Side-chain chemistry of a minibinder against a dioxygenase ferredoxin

The site posed the problem of burying scattered nonpolar patches among exposed acidic groups, which are costly to strip of water. It spanned strands and loops of the target, the ferredoxin subunit of a biphenyl dioxygenase system from Pseudomonadota. No binding measurements entered this work, and structures and outcomes alike were computed.

Target sequence: MSDWVDVAAIGDFPAGAVRSVEVDGAQVAVFNVDGTCYAIEDICPHDGGILTGGVVEGDVVVCPRHGARFCIRTGKVLAPPAYEDVVAFPVRIEAGVVQVRDDRWD

Starting binder, 83 residues: MDRRAFLRWLYDYLRDALGGEDYFIREAERLVYSEYIDYREAKHVLTYAMYKHKKRTEGSPDFEYKLALMKWAKRVIKEIVEQ

Structure prediction before any mutation:
Amino acid sequence: MSDWVDVAAIGDFPAGAVRSVEVDGAQVAVFNVDGTCYAIEDICPHDGGILTGGVVEGDVVVCPRHGARFCIRTGKVLAPPAYEDVVAFPVRIEAGVVQVRDDRWD
Amino acid sequence: MDRRAFLRWLYDYLRDALGGEDYFIREAERLVYSEYIDYREAKHVLTYAMYKHKKRTEGSPDFEYKLALMKWAKRVIKEIVEQ
Repeated sequence: MSDWVDVAAIGDFPAGAVRSVEVDGAQVAVFNVDGTCYAIEDICPHDGGILTGGVVEGDVVVCPRHGARFCIRTGKVLAPPAYEDVVAFPVRIEAGVVQVRDDRWD
Repeated sequence: MDRRAFLRWLYDYLRDALGGEDYFIREAERLVYSEYIDYREAKHVLTYAMYKHKKRTEGSPDFEYKLALMKWAKRVIKEIVEQ
């Protein structure tokens, strides 16, 4: 089981904040959407676009390369040209720190 | 098996499993055939491809074998990168 990885102190990660972190062989995009933090794969499965570099519209992130859309909360693909979901990762706040874990290999 | 040979073997295995059109497979090819391999980047790309293979084999008769193989490969990659 992989360990929890620190992302940021919650006071440094307000609503609208976005950060990319490496978690045990994954590049993970972490978002604060209206006070709730979510984490998804940071790499668009269609074209390799870095999602933390894209436009965020509410709880939707738009891949900066070709405009595929993904739900930040679930990783579900919402619009082409991607046709596959990205992985969503568990997020928690522990002692004032936002943390993420790669649970893909549990 | 040396590091380069292992990465090439893993790439070949995953390409056969996922197809040559897959984004992560194309990136893996570029990385493992580079003159100077970025082993950290190769780890990231191959790990995504390995997980995709794991997902696609869930429910198949050989799933447990393939899962064990991918977990073994993940450990070997970690050793390669951390040297």

In the starting model, the binder's second helix lay against the target's I43, D47 and G48. Its third helix ran from the target's E22 and G25 to E84, R104 and W105, and its fourth reached D24 and W105. Each variant was built on the running best and compared with it.

The first variant, Y51E, replaced a third-helix tyrosine that rested against the target's V87, R104 and W105. Under this mutation the predicted affinity fell, and the starting design was kept. The variant could not be placed reliably on the target. A carboxylate was probably a poor substitute for a ring among these largely nonpolar surfaces, even with an arginine nearby.

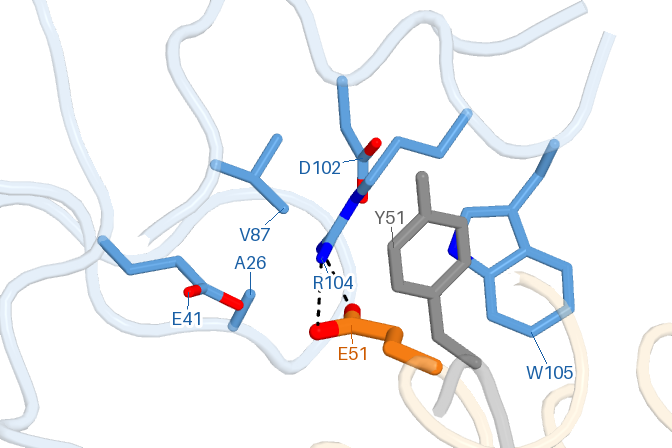
Y51E near the target's V87, R104 and W105, with the old side chain in gray, the new one in orange and target residues in blue. Dashes in these pictures mark polar contacts in a single prediction; the description keeps to bonds found in a majority of the models.

K43W changed a third-helix lysine that lay against the target's G25. The calculation pointed to a possible gain in affinity, and the variant became the running best. The tryptophan covered both D24 and G25, while the binder's Y23 reached the target's H46 and its K54 formed a hydrogen bond to the backbone of R104. Glycine leaves the backbone exposed, which may have suited a flat ring, although the more distant adjustments could also have contributed.

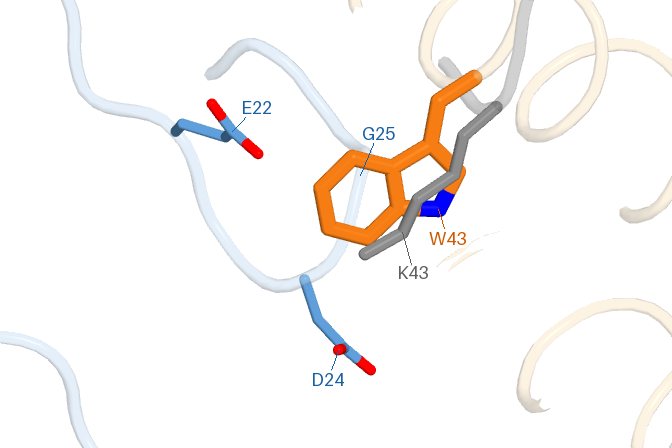
K43W beside the target's E22, D24 and G25.

Y48L replaced a third-helix tyrosine that touched the target's E41 and I43 and hydrogen-bonded to the backbone of Q27. The leucine form was predicted to grip about as tightly and was not retained. It kept the contacts with E41 and I43 but lost the hydrogen bond, which therefore seemed to offer little net benefit.

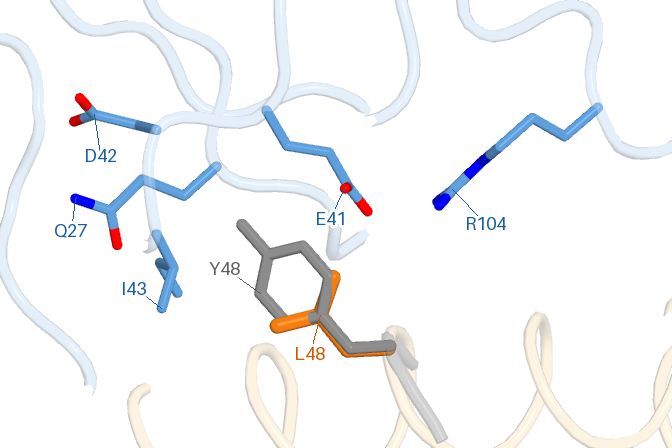
Y48L among the target's Q27, E41 and I43.

R40K exchanged the third-helix arginine that formed a salt bridge with the target's E22. The computed affinity scarcely moved, and arginine stayed. Lysine preserved the bridge and also lay against E22, suggesting that either cation served.

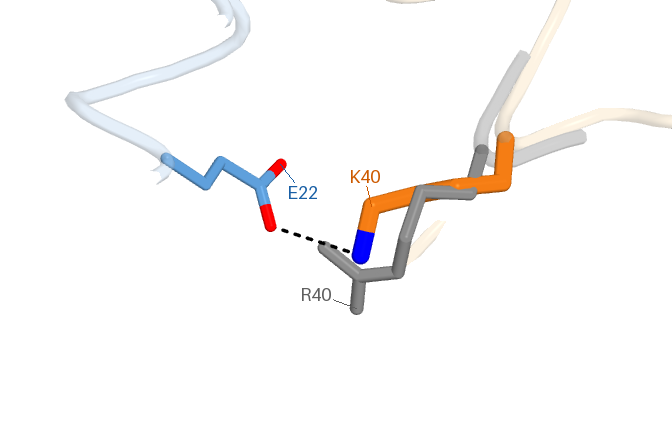
R40K opposite the target's E22.

The next variant combined H44I and M70V. On the third helix, H44 had hydrogen-bonded to the target's E22 and touched both it and G25; on the fourth, M70 had rested on W105. The pair signalled a possible affinity gain and joined the running best. I44 touched only G25, V70 remained on W105, and the binder's T47 replaced its L67 among the residues meeting that tryptophan. Compact nonpolar side chains may have fitted more closely, but neither mutation could be credited separately.

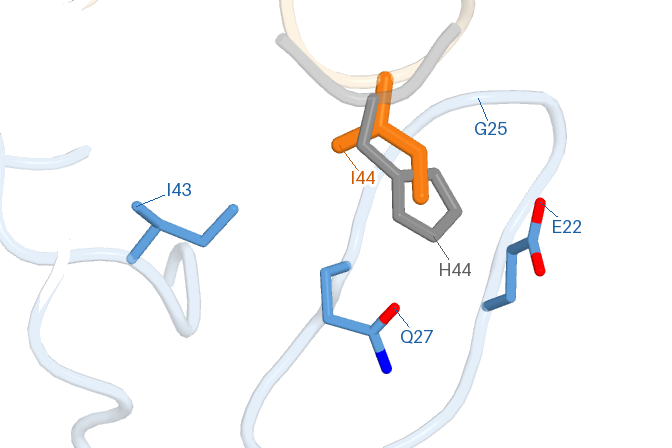
H44I near the target's E22, G25 and Q27.

R26I and K74R were made together. The second-helix R26 only grazed the target's H46, whereas the fourth-helix K74 paired with D24 and lay against W105. This form was expected to hold the target about as well, so the running best stood. I26 made no lasting contact, and R74 reproduced both interactions of the lysine, consistent with a peripheral change accompanied by a conservative one.

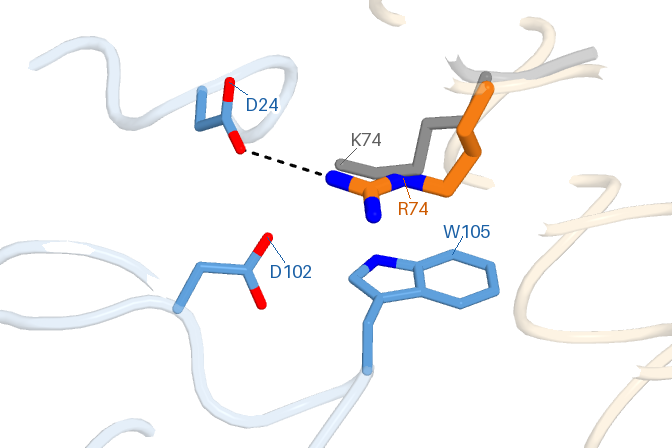
K74R with the target's D24 and W105.

K71M altered a fourth-helix lysine that touched the target's W105 and hydrogen-bonded to its backbone. Predicted affinity remained roughly level, and the mutation was set aside. Methionine still leaned on W105, but the hydrogen bond disappeared, as did the bridge from the binder's K74 to D24. The hydrocarbon portion of the lysine may have been its more useful part.

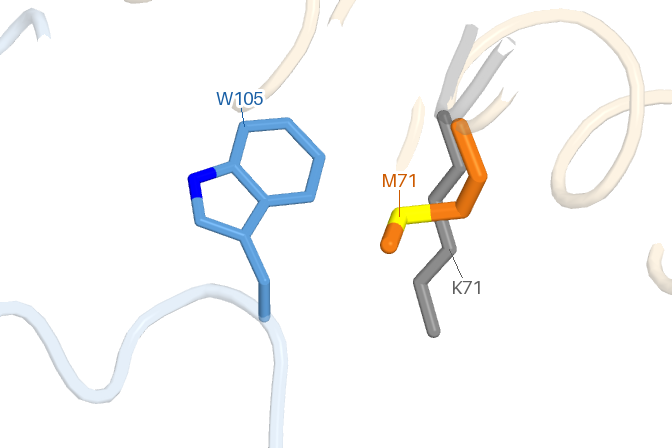
K71M beside the target's W105.

K78E reversed the charge of a fourth-helix residue that formed a salt bridge with the target's D24. The model indicated a possible loss of affinity, and lysine was kept. The glutamate found no steady partner, and the binder's K74 also lost its bridge to D24. An attraction had presumably been exchanged for repulsion.

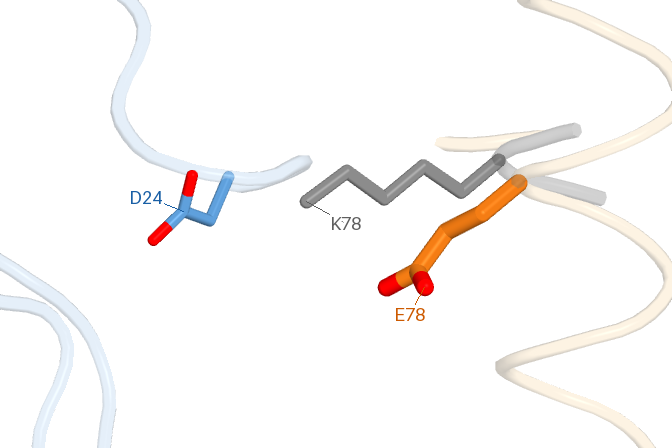
K78E opposite the target's D24.

T47L replaced a third-helix threonine then in contact with the target's W105. The resulting binder was modelled as gripping about equally well and was not carried forward. Leucine lay against G25 instead, and the binder's I44 shifted from G25 to Q27. The added bulk seemed to redistribute the packing without improving it.

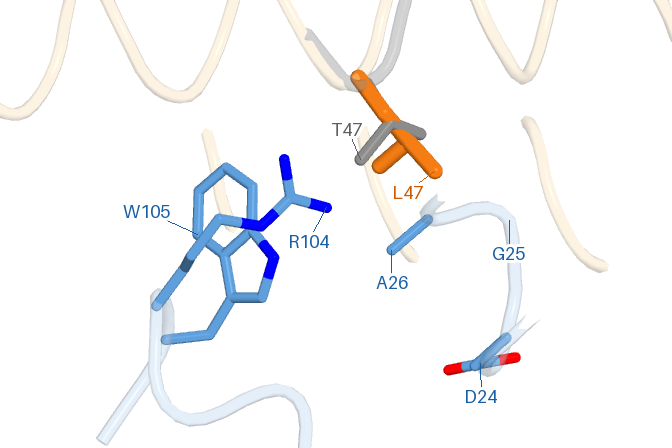
T47L among the target's D24, G25, R104 and W105.

Y23M was paired with K78Y. The second-helix Y23 lay along the target's loop from P45 to G48, and K78 bridged to D24. Under these mutations the predicted affinity dropped sharply, leaving the running best in place. Methionine still touched P45, H46 and G48 but missed D47, and Y78 had no persistent contact. The loss of the broad ring, of the salt bridge, or of both could have been responsible.

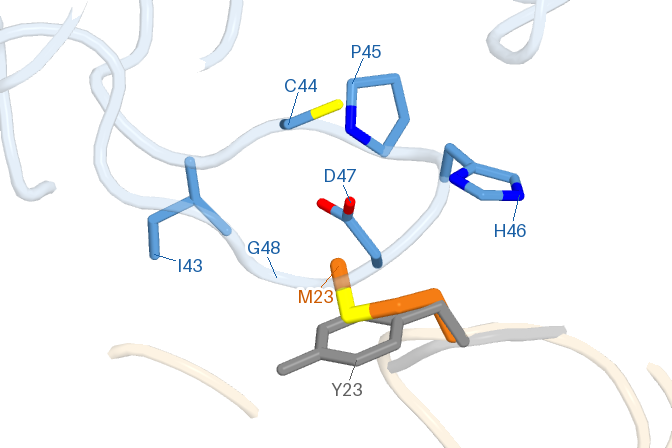
Y23M along the target's P45, H46, D47 and G48.

K54L changed a third-helix lysine that rested on the target's W105 and hydrogen-bonded to the backbone of R104. The calculation suggested weaker binding, and the variant was discarded. Leucine kept the W105 contact but could not supply the hydrogen bond, which was the likelier cause. The bridge from the binder's K74 to D24 also lapsed, but it had done so with K71M at no evident cost.

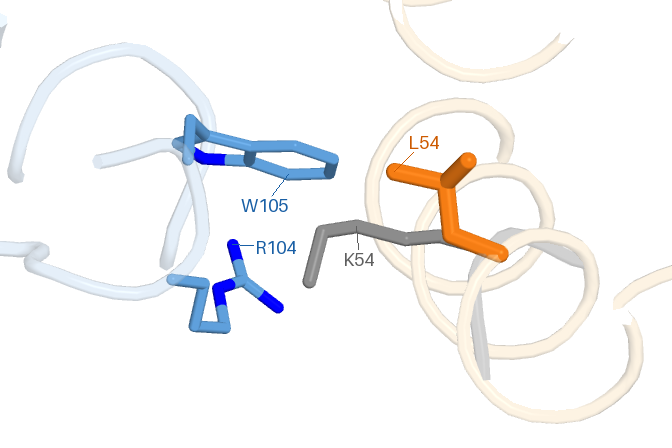
K54L beside the target's R104 and W105.

Y48P returned to the tyrosine that touched the target's E41 and I43 and bonded to the backbone of Q27. The proline form was predicted to grip more tightly and became the running best. P48 merely brushed E41 and R104, while the binder's I44 moved from G25 to Q27, its T47 left W105, and its K74 gained a hydrogen bond to the backbone of D24. These contacts did not readily explain the gain. Proline usually disturbs a helix, and a small change in helix shape may have reseated the binder.

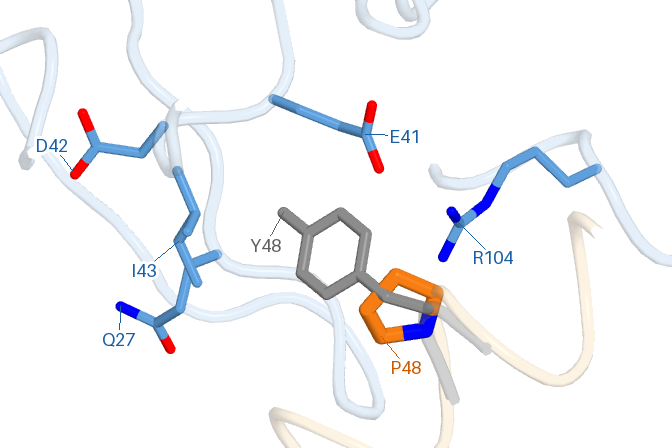
Y48P near the target's Q27, E41, I43 and R104.

R40K was then combined with K78F, altering the residues that bridged to the target's E22 and D24, respectively. The computed affinity declined, and neither mutation was kept. K40 maintained its bridge, whereas F78 made no stable contact. Since R40K alone had been neutral earlier, the missing charge at position 78 was the more probable cause, in keeping with the other substitutions there.

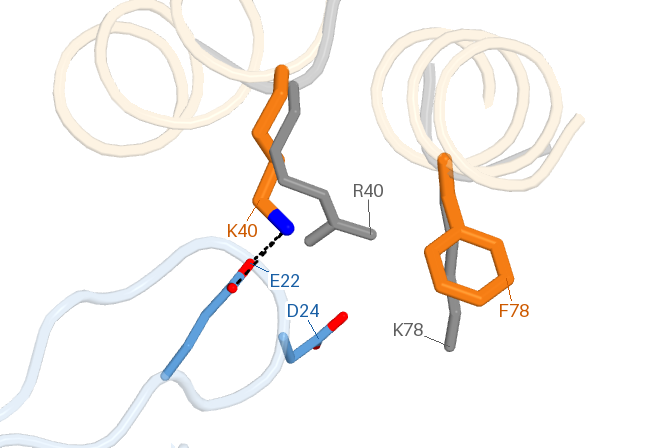
R40K and K78F with the target's E22 and D24.

W43N and K52H changed the tryptophan covering the target's D24 and G25 and a third-helix lysine paired with E84. The prediction showed little effect on affinity, and the running best was unchanged. N43 made only glancing contact, and H52 held no partner. The binder's D22 also ceased to lie near the like-charged E84, a relief that may have offset the losses. In this combination, at least, both original residues appeared dispensable.

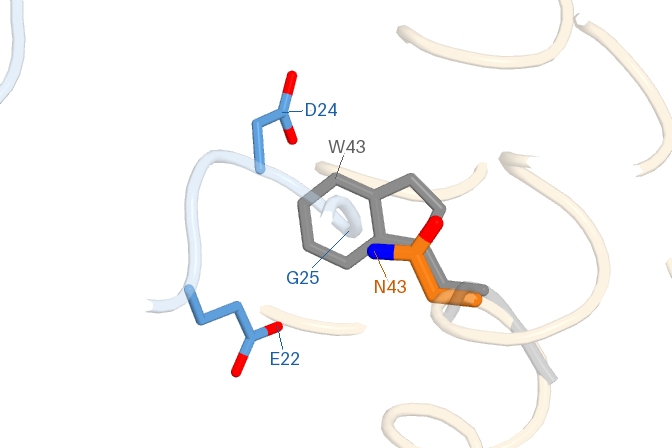
W43N beside the target's E22, D24 and G25.

Y23R replaced the tyrosine then lying on the target's H46, D47 and G48. The arginine form was predicted to grip far less tightly and was dropped. It hardly reached those residues, and the binder also lost the contact of its F24 with P45 and the bridge from its K52 to E84. Despite the acidic D47, this loop seemed to prefer a ring to a flexible cation, a reading that also fitted the variant containing Y23M.

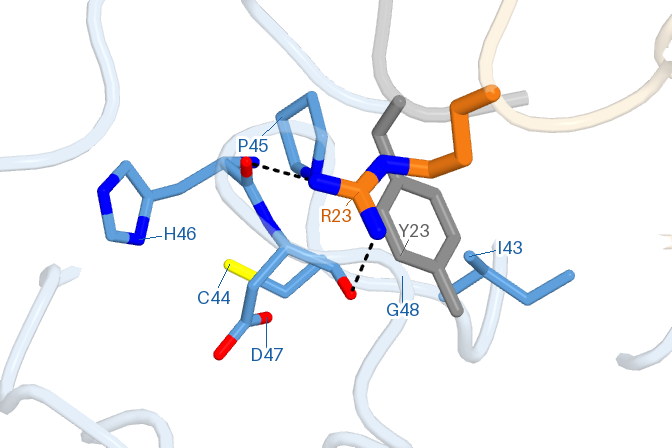
Y23R along the target's H46, D47 and G48.

T47N changed the threonine that by now rested on the target's G25. Under this mutation the predicted affinity rose, and the variant became the running best. Asparagine kept the G25 contact and formed hydrogen bonds to R104 and to the backbone of D24. The binder's M50 and L67 came onto W105 and its Y23 onto P45, although its K71 and K74 lost their hydrogen bonds to the target's backbone. An amide can both donate and accept, which probably let it link the two sides of the site as leucine could not.

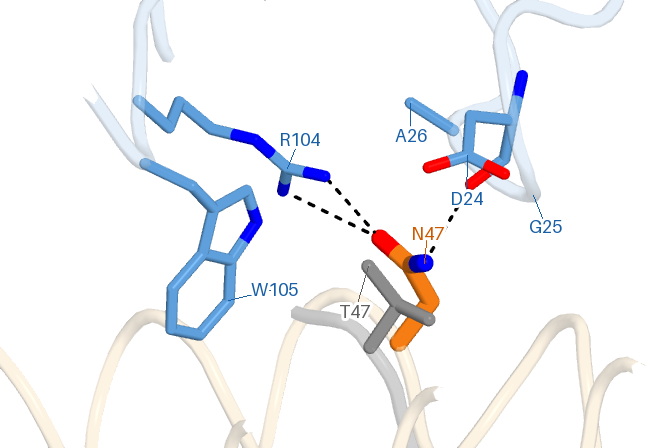
T47N among the target's D24, G25 and R104.

N47D and M50E altered that asparagine, with its bonds to the target's D24 and R104, and the third-helix methionine resting on W105. The calculation pointed to a large loss of affinity, and both were rejected. No dependable bound arrangement emerged. Aspartate lacks the amide's donor group and would sit near the acidic D24, while glutamate would put charge against an indole; either could have been harmful.

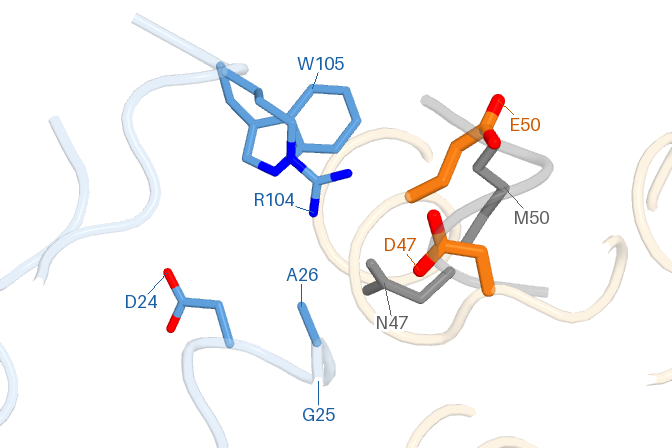
N47D and M50E near the target's D24, G25, R104 and W105.

Y51D and K52V replaced the tyrosine set against the target's V87, R104 and W105 and the lysine paired with E84. This form was expected to bind much more weakly and was not adopted. Its position on the target was uncertain. The earlier Y51E result cast suspicion on the acid at position 51, although the valine's share could not be separated.

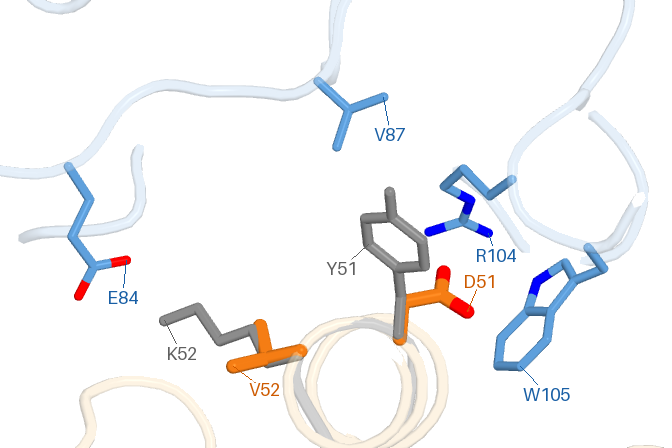
Y51D and K52V, laid onto the earlier design's pose, with the target's E84, V87, R104 and W105.

W43Q with Y51D removed the ring over the target's D24 and G25 and the ring against V87, R104 and W105. Predicted affinity fell steeply, and the running best stood. Again the model gave no trustworthy placement. Because an amide at position 43 had been tolerated alongside K52H, and every variant with an acid at 51 had fared worse, Y51D was the likelier cause.

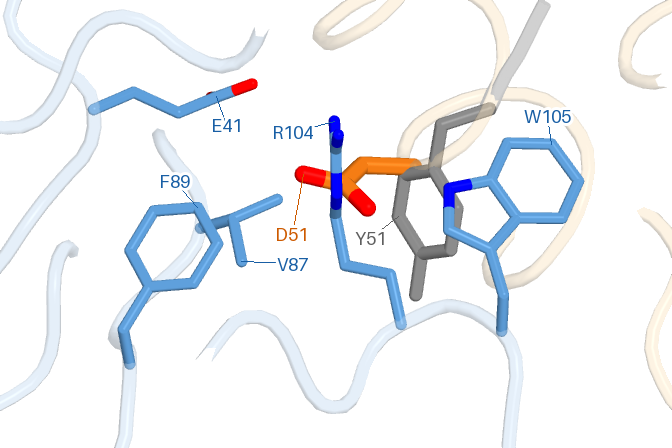
Y51D, laid onto the earlier design's pose, with the target's V87, R104 and W105.

The best design overall carried K43W, H44I, T47N, Y48P and M70V. It was predicted to bind far better than the starting design, and its interface was modelled with confidence.

Final binder: MDRRAFLRWLYDYLRDALGGEDYFIREAERLVYSEYIDYREAWIVLNPAMYKHKKRTEGSPDFEYKLALVKWAKRVIKEIVEQ

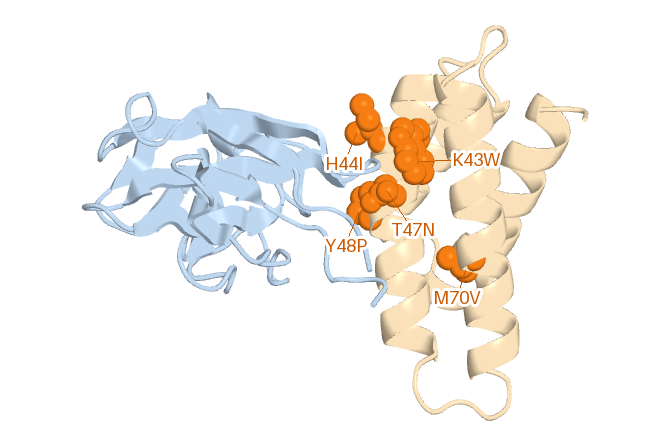
The final complex, with the target in pale blue, the binder in pale orange and side chains that differ from the start as orange spheres.

Taken together, the predictions favored a binder with tyrosine at position 51 against the target's V87, R104 and W105, and at position 23 along the loop from P45 to G48. They favored a neutral amide at 47 linking the target's D24 backbone to R104, lysine at 54 for the R104 backbone, and a positive charge at 78 facing D24. Either arginine or lysine appeared to serve at binder positions 40 and 74, and the target's W105 was surrounded by nonpolar side chains and lysine stems. Tryptophan at 43, proline at 48 and the pairing of I44 with V70 were also favored, although the tryptophan later seemed replaceable and the proline's benefit remained unexplained. The predictions argued against acids at 51 or 78, acids at 47 and 50 together, arginine at 23, and exchanging the lysines at 54 or 78 for nonpolar or aromatic residues.